Interviewer: The target is a Sigma-70 family RNA polymerase sigma factor from Macrococcus.

Target sequence: MALSDTKEYIKELIDSYAWKNNMLKTDKEYFQIKITAAYGIESSLPSGKGTTSDKVGNEIIRRISRQERLQQYADDIVFMNYCANQLEGIEREILEYRFDGRSLNNCGALLGIKRTRLENIHDSIIEKCTKVYETKKEEKEKQ

Starting minibinder: SELEEEAIEAELAEAQRLFGDYAQQQLRNNLAVAAETDDDDYSAEEQIEETIRHLRRQYRSFLRSFRRVLRR

Computed backbone of the complex, before any changes:
């Protein structure tokens, strides 16, 4: 993967952290799927009495698909948290504000950072996260 | 299969609703900051416009992540 493609991927991970985290925090079924599937699935069936087993199967598939999707979000967040832990000072502060869902201009305004300095800090954050990503990718390939 | 497609459509609809709630809250939070920090360096209008673009990018990213799972 070209370096510019990796930087765009990192930008997307930063931009998406807040909504991914929100999905994980608000999913009341994330850790309950085994319990619900084992003991209560019949009582939650949609309409359509003549196809009860199809409705139960459909609900189980939906919940498994949801868990797979939420796991992908969780992996992205774990990686970005690892990146943030490698940063200090203003770079870490800005990245953590981005994780709260704030736009870059909001971050600059809240912290009193002039536009040119803000853009330089943002570029530095992306560059450092990109290096972390490539280091972890190389480590997996050697295993 | 038709069951997998129906299940995925229901999951997408629920996820879209949750994203909508998130987006409304983020818009309110960012607008409040824009109003409080309006100045020469960061006008409130510029911050609001950036927030809207930012949320649109997030929604596209959300949809892509959902479609990525579907292609497995």
């Amino acid at each position: 993967m070209a370096l510019s493609d990796t930087k765009e991927y990192i930008k997307e991970l930063i931009d998406s952290y807040a909504w991914k985290n929100n999905m994980l925090k608000t999913d009341k079924e994330y850790f309950q799927i085994k319990i619900t599937a084992a003991y209560g699935i019949e009582s939650s069936l949609p309409s359509g009495k003549g196809t009860t087993s199809d409705k139960v199967g459909n609900e189980i598939i939906r919940r498994i698909s949801r868990q797979e999707r939420l796991q992908q979000y969780a992996d992205d967040i774990v990686f970005m948290n690892y990146c943030a832990n490698q940063l200090e000072g203003i770079e870490r502060e800005i990245l953590e504000y981005r994780f709260d869902g704030r736009s870059l201009n909001n971050c600059g305004a809240l912290l009193g950072i002039k536009r040119t300095r803000l853009e330089n800090i943002h570029d530095s954050i992306i560059e450092k996260c990109t290096k972390v990503y490539e280091t972890k990718k190389e480590e997996k390939e050697k295993q | 299969s038709e069951l997998e497609e129906e299940a995925i459509e229901a999951e997408l609809a629920e996820a879209q609703r949750l994203f909508g709630d998130y987006a409304q809250q983020q818009l309110r939070n960012n607008l409040a900051v824009a109003a409080e920090t309006d100045d020469d360096d960061y006008s409130a209008e510029e911050q609001i416009e950036e927030t809207i673009r930012h949320l649109r990018r997030q929604y596209r990213s959300f949809l892509r992540s959902f479609r990525r799972v579907l292609r497995r």

Designer: Every structure and outcome here is computed rather than measured.

Interviewer: What happens with T37V+F62V?

Designer: It ranks far worse than the starting design, which remains the template for further changes. The binder's Thr37 rests on target Ala109, and its Phe62 lies against target Trp19 and Met23. Valine has neither threonine's hydroxyl nor phenylalanine's reach, but the variant cannot be placed reliably on the target, and neither change can be singled out.

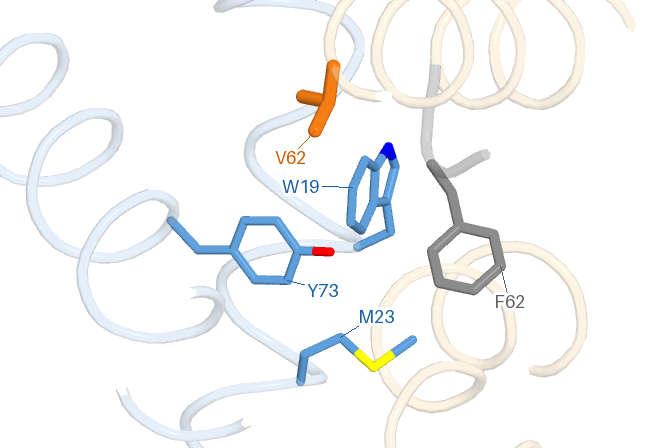
F62V is overlaid on the template's pose, with the old side chain gray, the new one orange, and target Trp19, Met23 and Tyr73 blue. Throughout, dashed lines are the polar contacts of just the one model drawn; the description keeps to bonds found in a majority of the models.

Interviewer: And E11D+S61V?

Designer: That is predicted to be neutral, so the template stays. The binder's shorter Asp11 keeps salt bridges to target Arg66 and Arg69 but loses Arg62. Its Val61 gives up serine's hydrogen bond to target Glu12, while touching both Glu12 and Trp19.

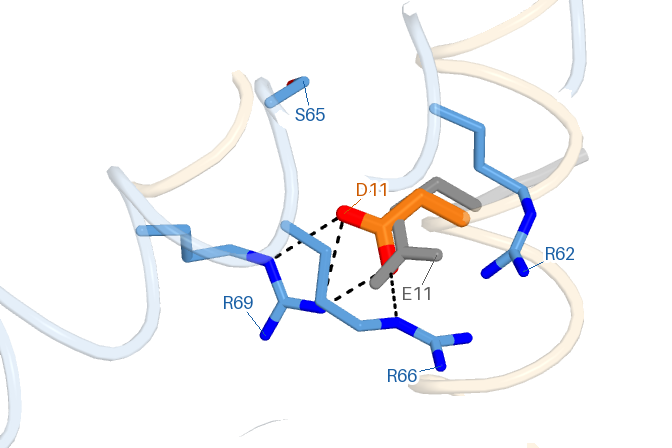
E11D is shown with target Arg62, Ser65, Arg66 and Arg69.

Interviewer: How does A7L+N30Y fare?

Designer: It scores below the template. Binder Ala7 fits against target Ile61 and Arg62, whereas leucine meets only Ile61. Binder Asn30 hydrogen-bonds to the target's Ser103 backbone and touches Asn106; tyrosine instead bonds to the Asp100 backbone and lies on Gly101 and Arg102. Either larger side chain may fit less well.

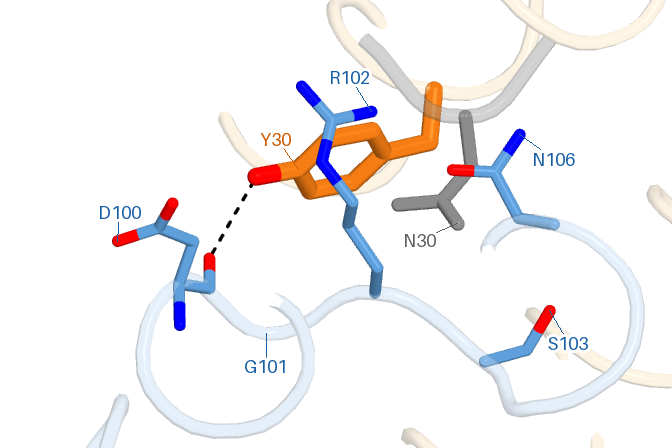
N30Y appears beside target Asp100, Gly101, Arg102, Ser103 and Asn106.

Interviewer: What about E11Q+S61R?

Designer: This variant is predicted to bind far worse. The binder's uncharged Gln11 hydrogen-bonds to target Arg69 but forfeits the salt bridges to Arg62, Arg66 and Arg69. Its Arg61 trades a hydrogen bond with target Glu12 for a salt bridge with Asp15. Binder Gln58 and Phe62 also lose packing against target Trp19 and Met23, respectively, so both charge and fit may matter.

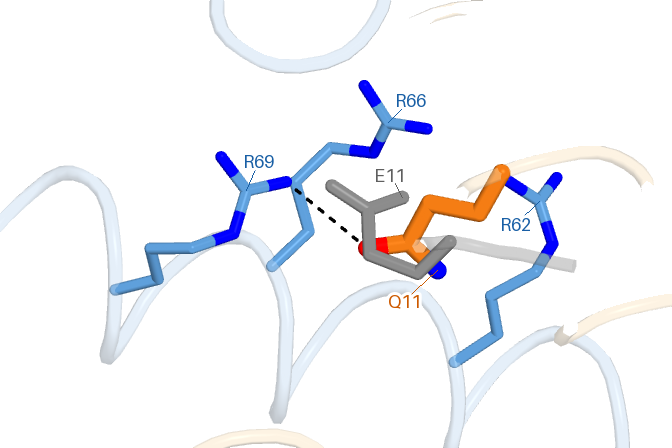
E11Q is drawn with target Arg62, Arg66 and Arg69.

Interviewer: Where does E6D+Q58H land?

Designer: Far below the template. Binder position 6 only grazes target Asn58 with either acid. At binder position 58, histidine still touches target Trp19, but glutamine's backbone hydrogen bond to it gives way to a bond with the Asp15 backbone. Binder Arg57 also ends up near the like-charged target Arg98. The rigid ring may unsettle this patch, though its effect isn't isolated.

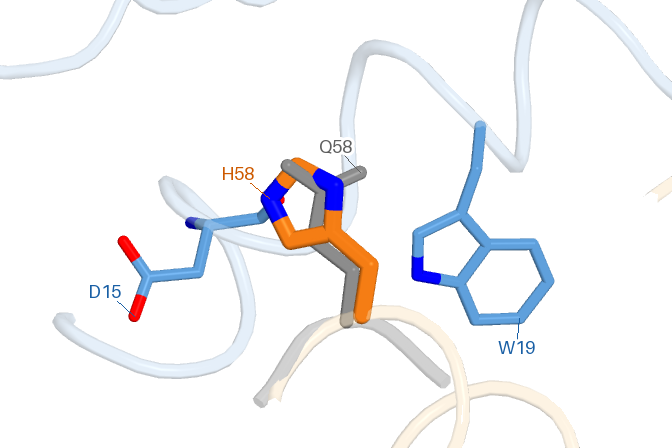
Q58H is shown beside target Asp15 and Trp19.

Interviewer: What comes of E46D+E50D?

Designer: It ranks about the same and is not kept. Binder Asp46 forms a salt bridge with target Arg115, which the glutamate hardly contacts. Binder Asp50 keeps the hydrogen bond to target Ser103 but loses those to Asn105. Gain and loss may cancel, or both may be small.

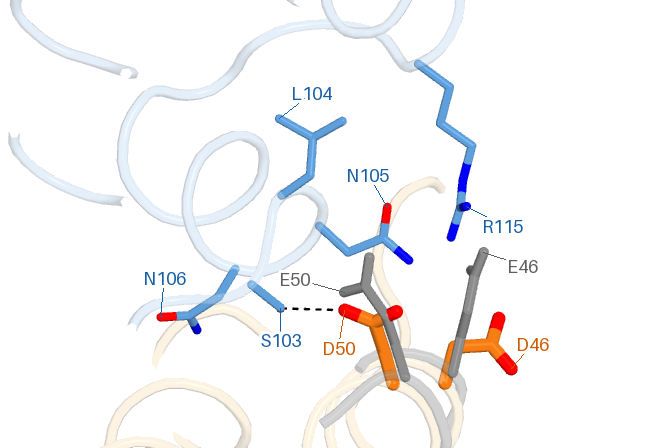
E46D+E50D appears with target Ser103, Leu104, Asn105, Asn106 and Arg115.

Interviewer: And E11Q+S65T?

Designer: The pair is predicted to be strongly deleterious. Binder Gln11 again has a hydrogen bond to target Arg69 in place of the salt bridges. Binder Thr65 touches target Tyr73 without serine's hydrogen bond. Both variants with E11Q fall sharply while the one with E11D holds level, which suggests that negative charge matters there.

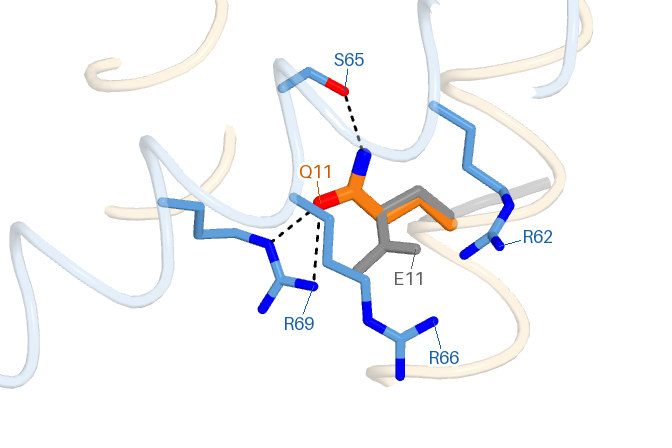
E11Q is shown among target Arg62, Ser65, Arg66 and Arg69.

Interviewer: How about Y42V+F62H?

Designer: It ranks far worse, and no dependable complex emerges. In the template, the binder's loop residue Tyr42 lies across target Asn105, Gly108, Ala109, Arg115 and Leu118 and hydrogen-bonds to the Ile113 backbone. Valine could hardly span that surface. Histidine at binder position 62 also brings polarity to target Trp19 and Met23, so either change could be responsible.

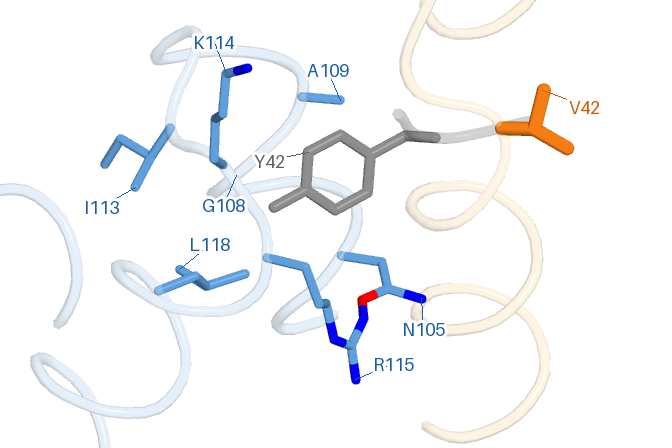
Y42V is overlaid on the template's pose near target Asn105, Gly108, Ala109, Ile113, Arg115 and Leu118.

Interviewer: What does A15S+R64K do?

Designer: It scores level with the template, which stays. The binder's Ser15 adds a hydrogen bond to target Arg69, which alanine only brushes. Its Lys64 loses arginine's salt bridge to target Glu12 and finds no lasting partner. That bridge seems dispensable, at least alongside the new bond.

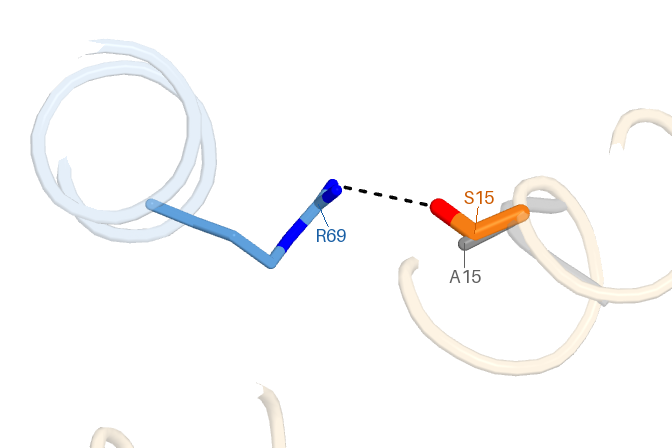
A15S is drawn next to target Arg69.

Interviewer: And A7D+R64K?

Designer: That one is predicted to bind worse. Binder Lys64 again loses target Glu12, and binder Asp7 touches target Arg62 but no longer Ile61. Since R64K is tolerated in the previous variant, A7D is the likelier cause, perhaps because it puts a charge near a hydrophobic side chain without gaining a salt bridge.

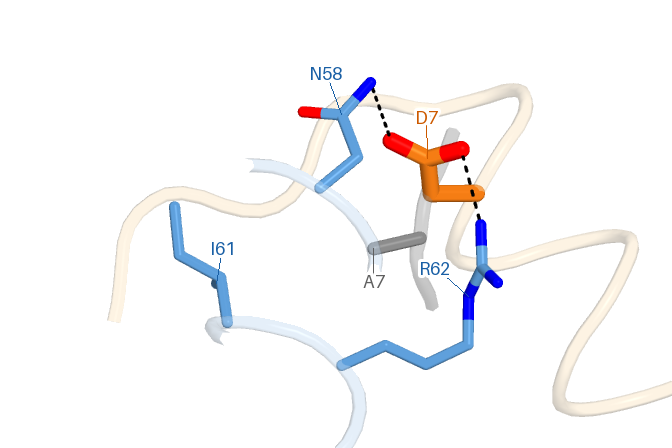
A7D appears with target Asn58, Ile61 and Arg62.

Interviewer: What is the outcome for L3Y+L18P?

Designer: It scores far below the template, with no trustworthy binding geometry. Binder Leu3 scarcely meets target Asn58, while binder Leu18 sits against target Met23. Proline lacks the backbone hydrogen that a helix needs, so it may distort the first helix, though L3Y could contribute.

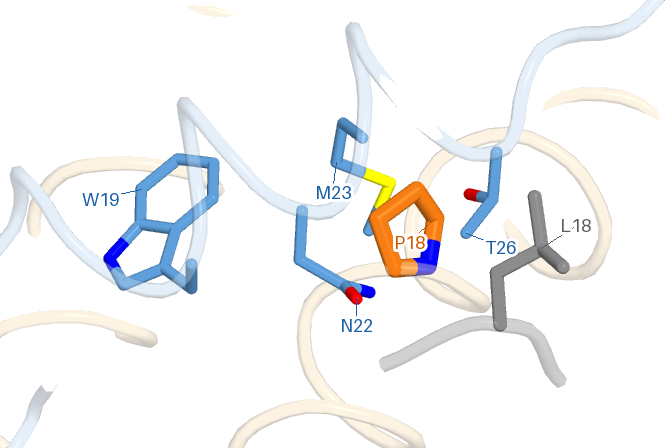
L18P is overlaid on the template's pose beside target Trp19, Asn22, Met23 and Thr26.

Interviewer: And for L3Y+E11R?

Designer: It ranks far worse, and its position on the target is uncertain. Arginine at binder position 11 would face target Arg62, Arg66 and Arg69, plausibly turning attraction into repulsion. That fits the other changes there, but L3Y is shared with the previous variant and cannot be cleared.

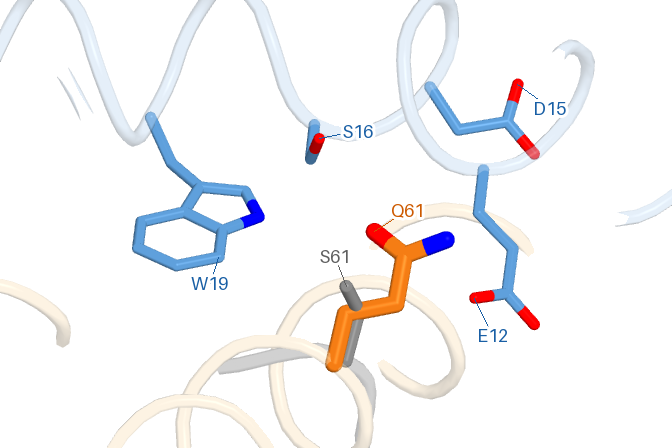
S61Q is shown with target Glu12, Asp15, Ser16 and Trp19.

Interviewer: Taking S61Q+R72Y, how does that compare?

Designer: It is predicted to be neutral and is not kept. Binder Gln61 touches target Glu12 and Trp19 without serine's hydrogen bond, and binder position 72 makes no lasting contact either way. Elsewhere, binder Glu6 gains a hydrogen bond to target Asn58. As with S61V, the serine's bond appears optional. The template is thus the same one against which L3Y+E11R is judged.

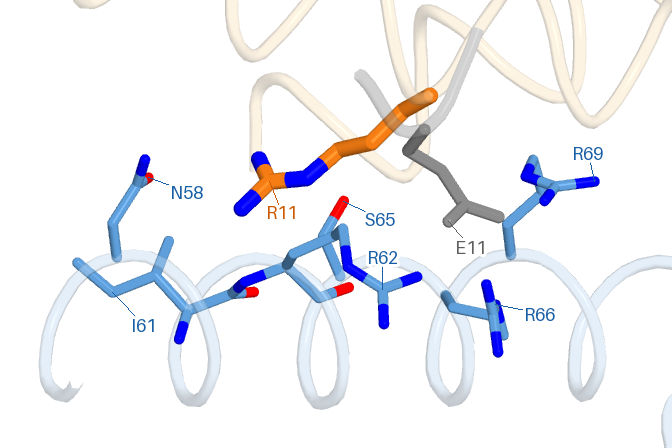
E11R is overlaid on the template's pose near target Asn58, Ile61, Arg62, Ser65, Arg66 and Arg69.

Interviewer: What happens with E14D+E50D?

Designer: It ranks better and becomes the template. Binder Glu14 has no stable partner, but Asp14 forms a salt bridge with target Arg62 and a hydrogen bond with target Tyr30. Binder Asp50 again bonds to target Ser103 and merely touches Asn105. E50D also appears in a neutral variant, so the added pairing with the arginine patch is the likelier explanation, though neither change is tested alone.

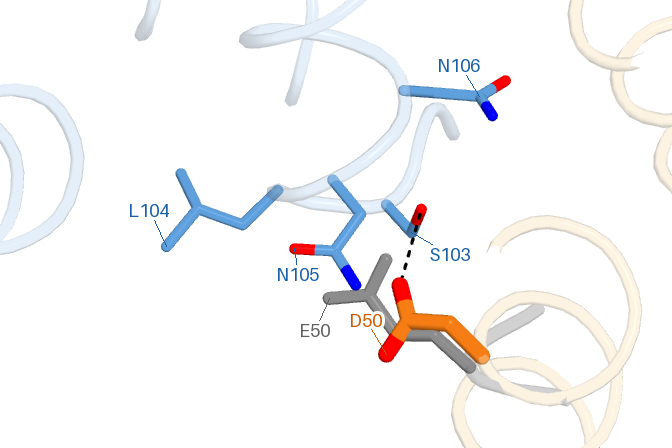
E50D is drawn with target Ser103, Leu104, Asn105 and Asn106.

Interviewer: How does A10E+F66L fare?

Designer: It is predicted to be beneficial relative to the new template, and both changes carry forward. Binder Glu10 keeps alanine's contact with target Arg62 and adds a hydrogen bond to Asn58. Binder Leu66 only skims target Arg69 and Tyr73, whereas phenylalanine rests on Arg69. Binder Asp50 also gains a bond to the target's Asn105 backbone. Another acid near the arginines may help, but the credit belongs to the pair.

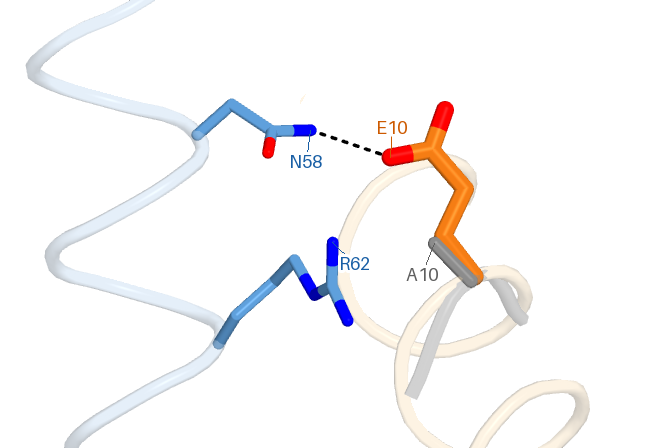
A10E appears beside target Asn58 and Arg62.

Interviewer: And T51I+V69F?

Designer: It scores about the same, so the template is unchanged. Binder position 51 stays at the fringe of the interface near target Ser103. Binder Phe69 reaches target Glu68 as well as the Arg69 that valine touches, while binder Asp50 loses its bond to the target's Asn105 backbone. The added hydrophobic bulk brings no clear benefit.

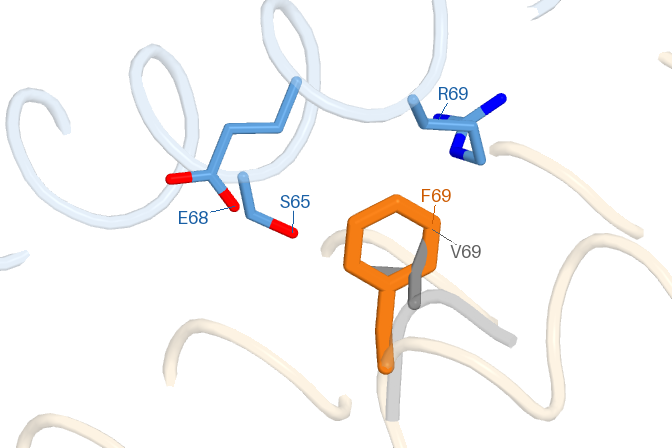
V69F is shown with target Ser65, Glu68 and Arg69.

Interviewer: Which design is best overall?

Designer: The one carrying A10E+E14D+E50D+F66L. It ranks far better than the start, and its interface is predicted with confidence.

Final sequence: SELEEEAIEEELADAQRLFGDYAQQQLRNNLAVAAETDDDDYSAEEQIEDTIRHLRRQYRSFLRSLRRVLRR

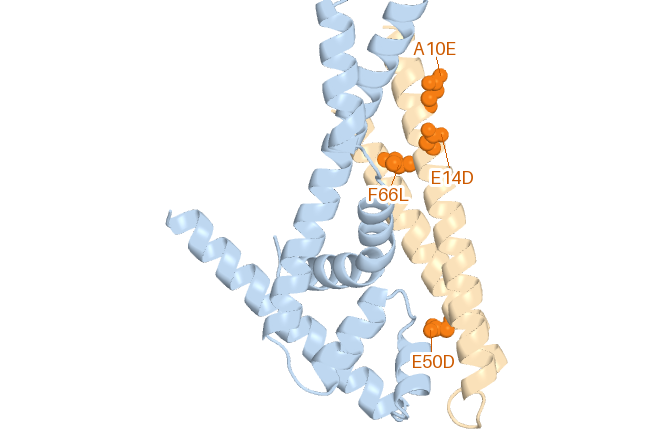
The final complex shows the target in pale blue and the binder in pale orange, with the changed side chains as orange spheres.

Interviewer: What does this target want from a binder?

Designer: The predictions favor an acidic first helix facing target Arg62, Arg66 and Arg69, with a negative charge at binder position 11 supported by Glu10 and Asp14. They favor keeping a small Ala7 against target Ile61, and the binder's Leu18, Phe19, Tyr22 and Phe62 over target Trp19 and Met23, with binder Gln58 alongside. The binder's Tyr42 covers the surface around target Ala109 and Arg115, and an acid at its position 50 bonds to target Ser103. Binder positions 61, 64 and 69 look more tolerant.

Because the changes come in pairs, these preferences are inferences. The predictions argue against neutralizing or reversing the charge at binder position 11, adding bulk or charge at 7, replacing the large aromatics at 42 and 62 with smaller residues, and putting proline inside the first helix.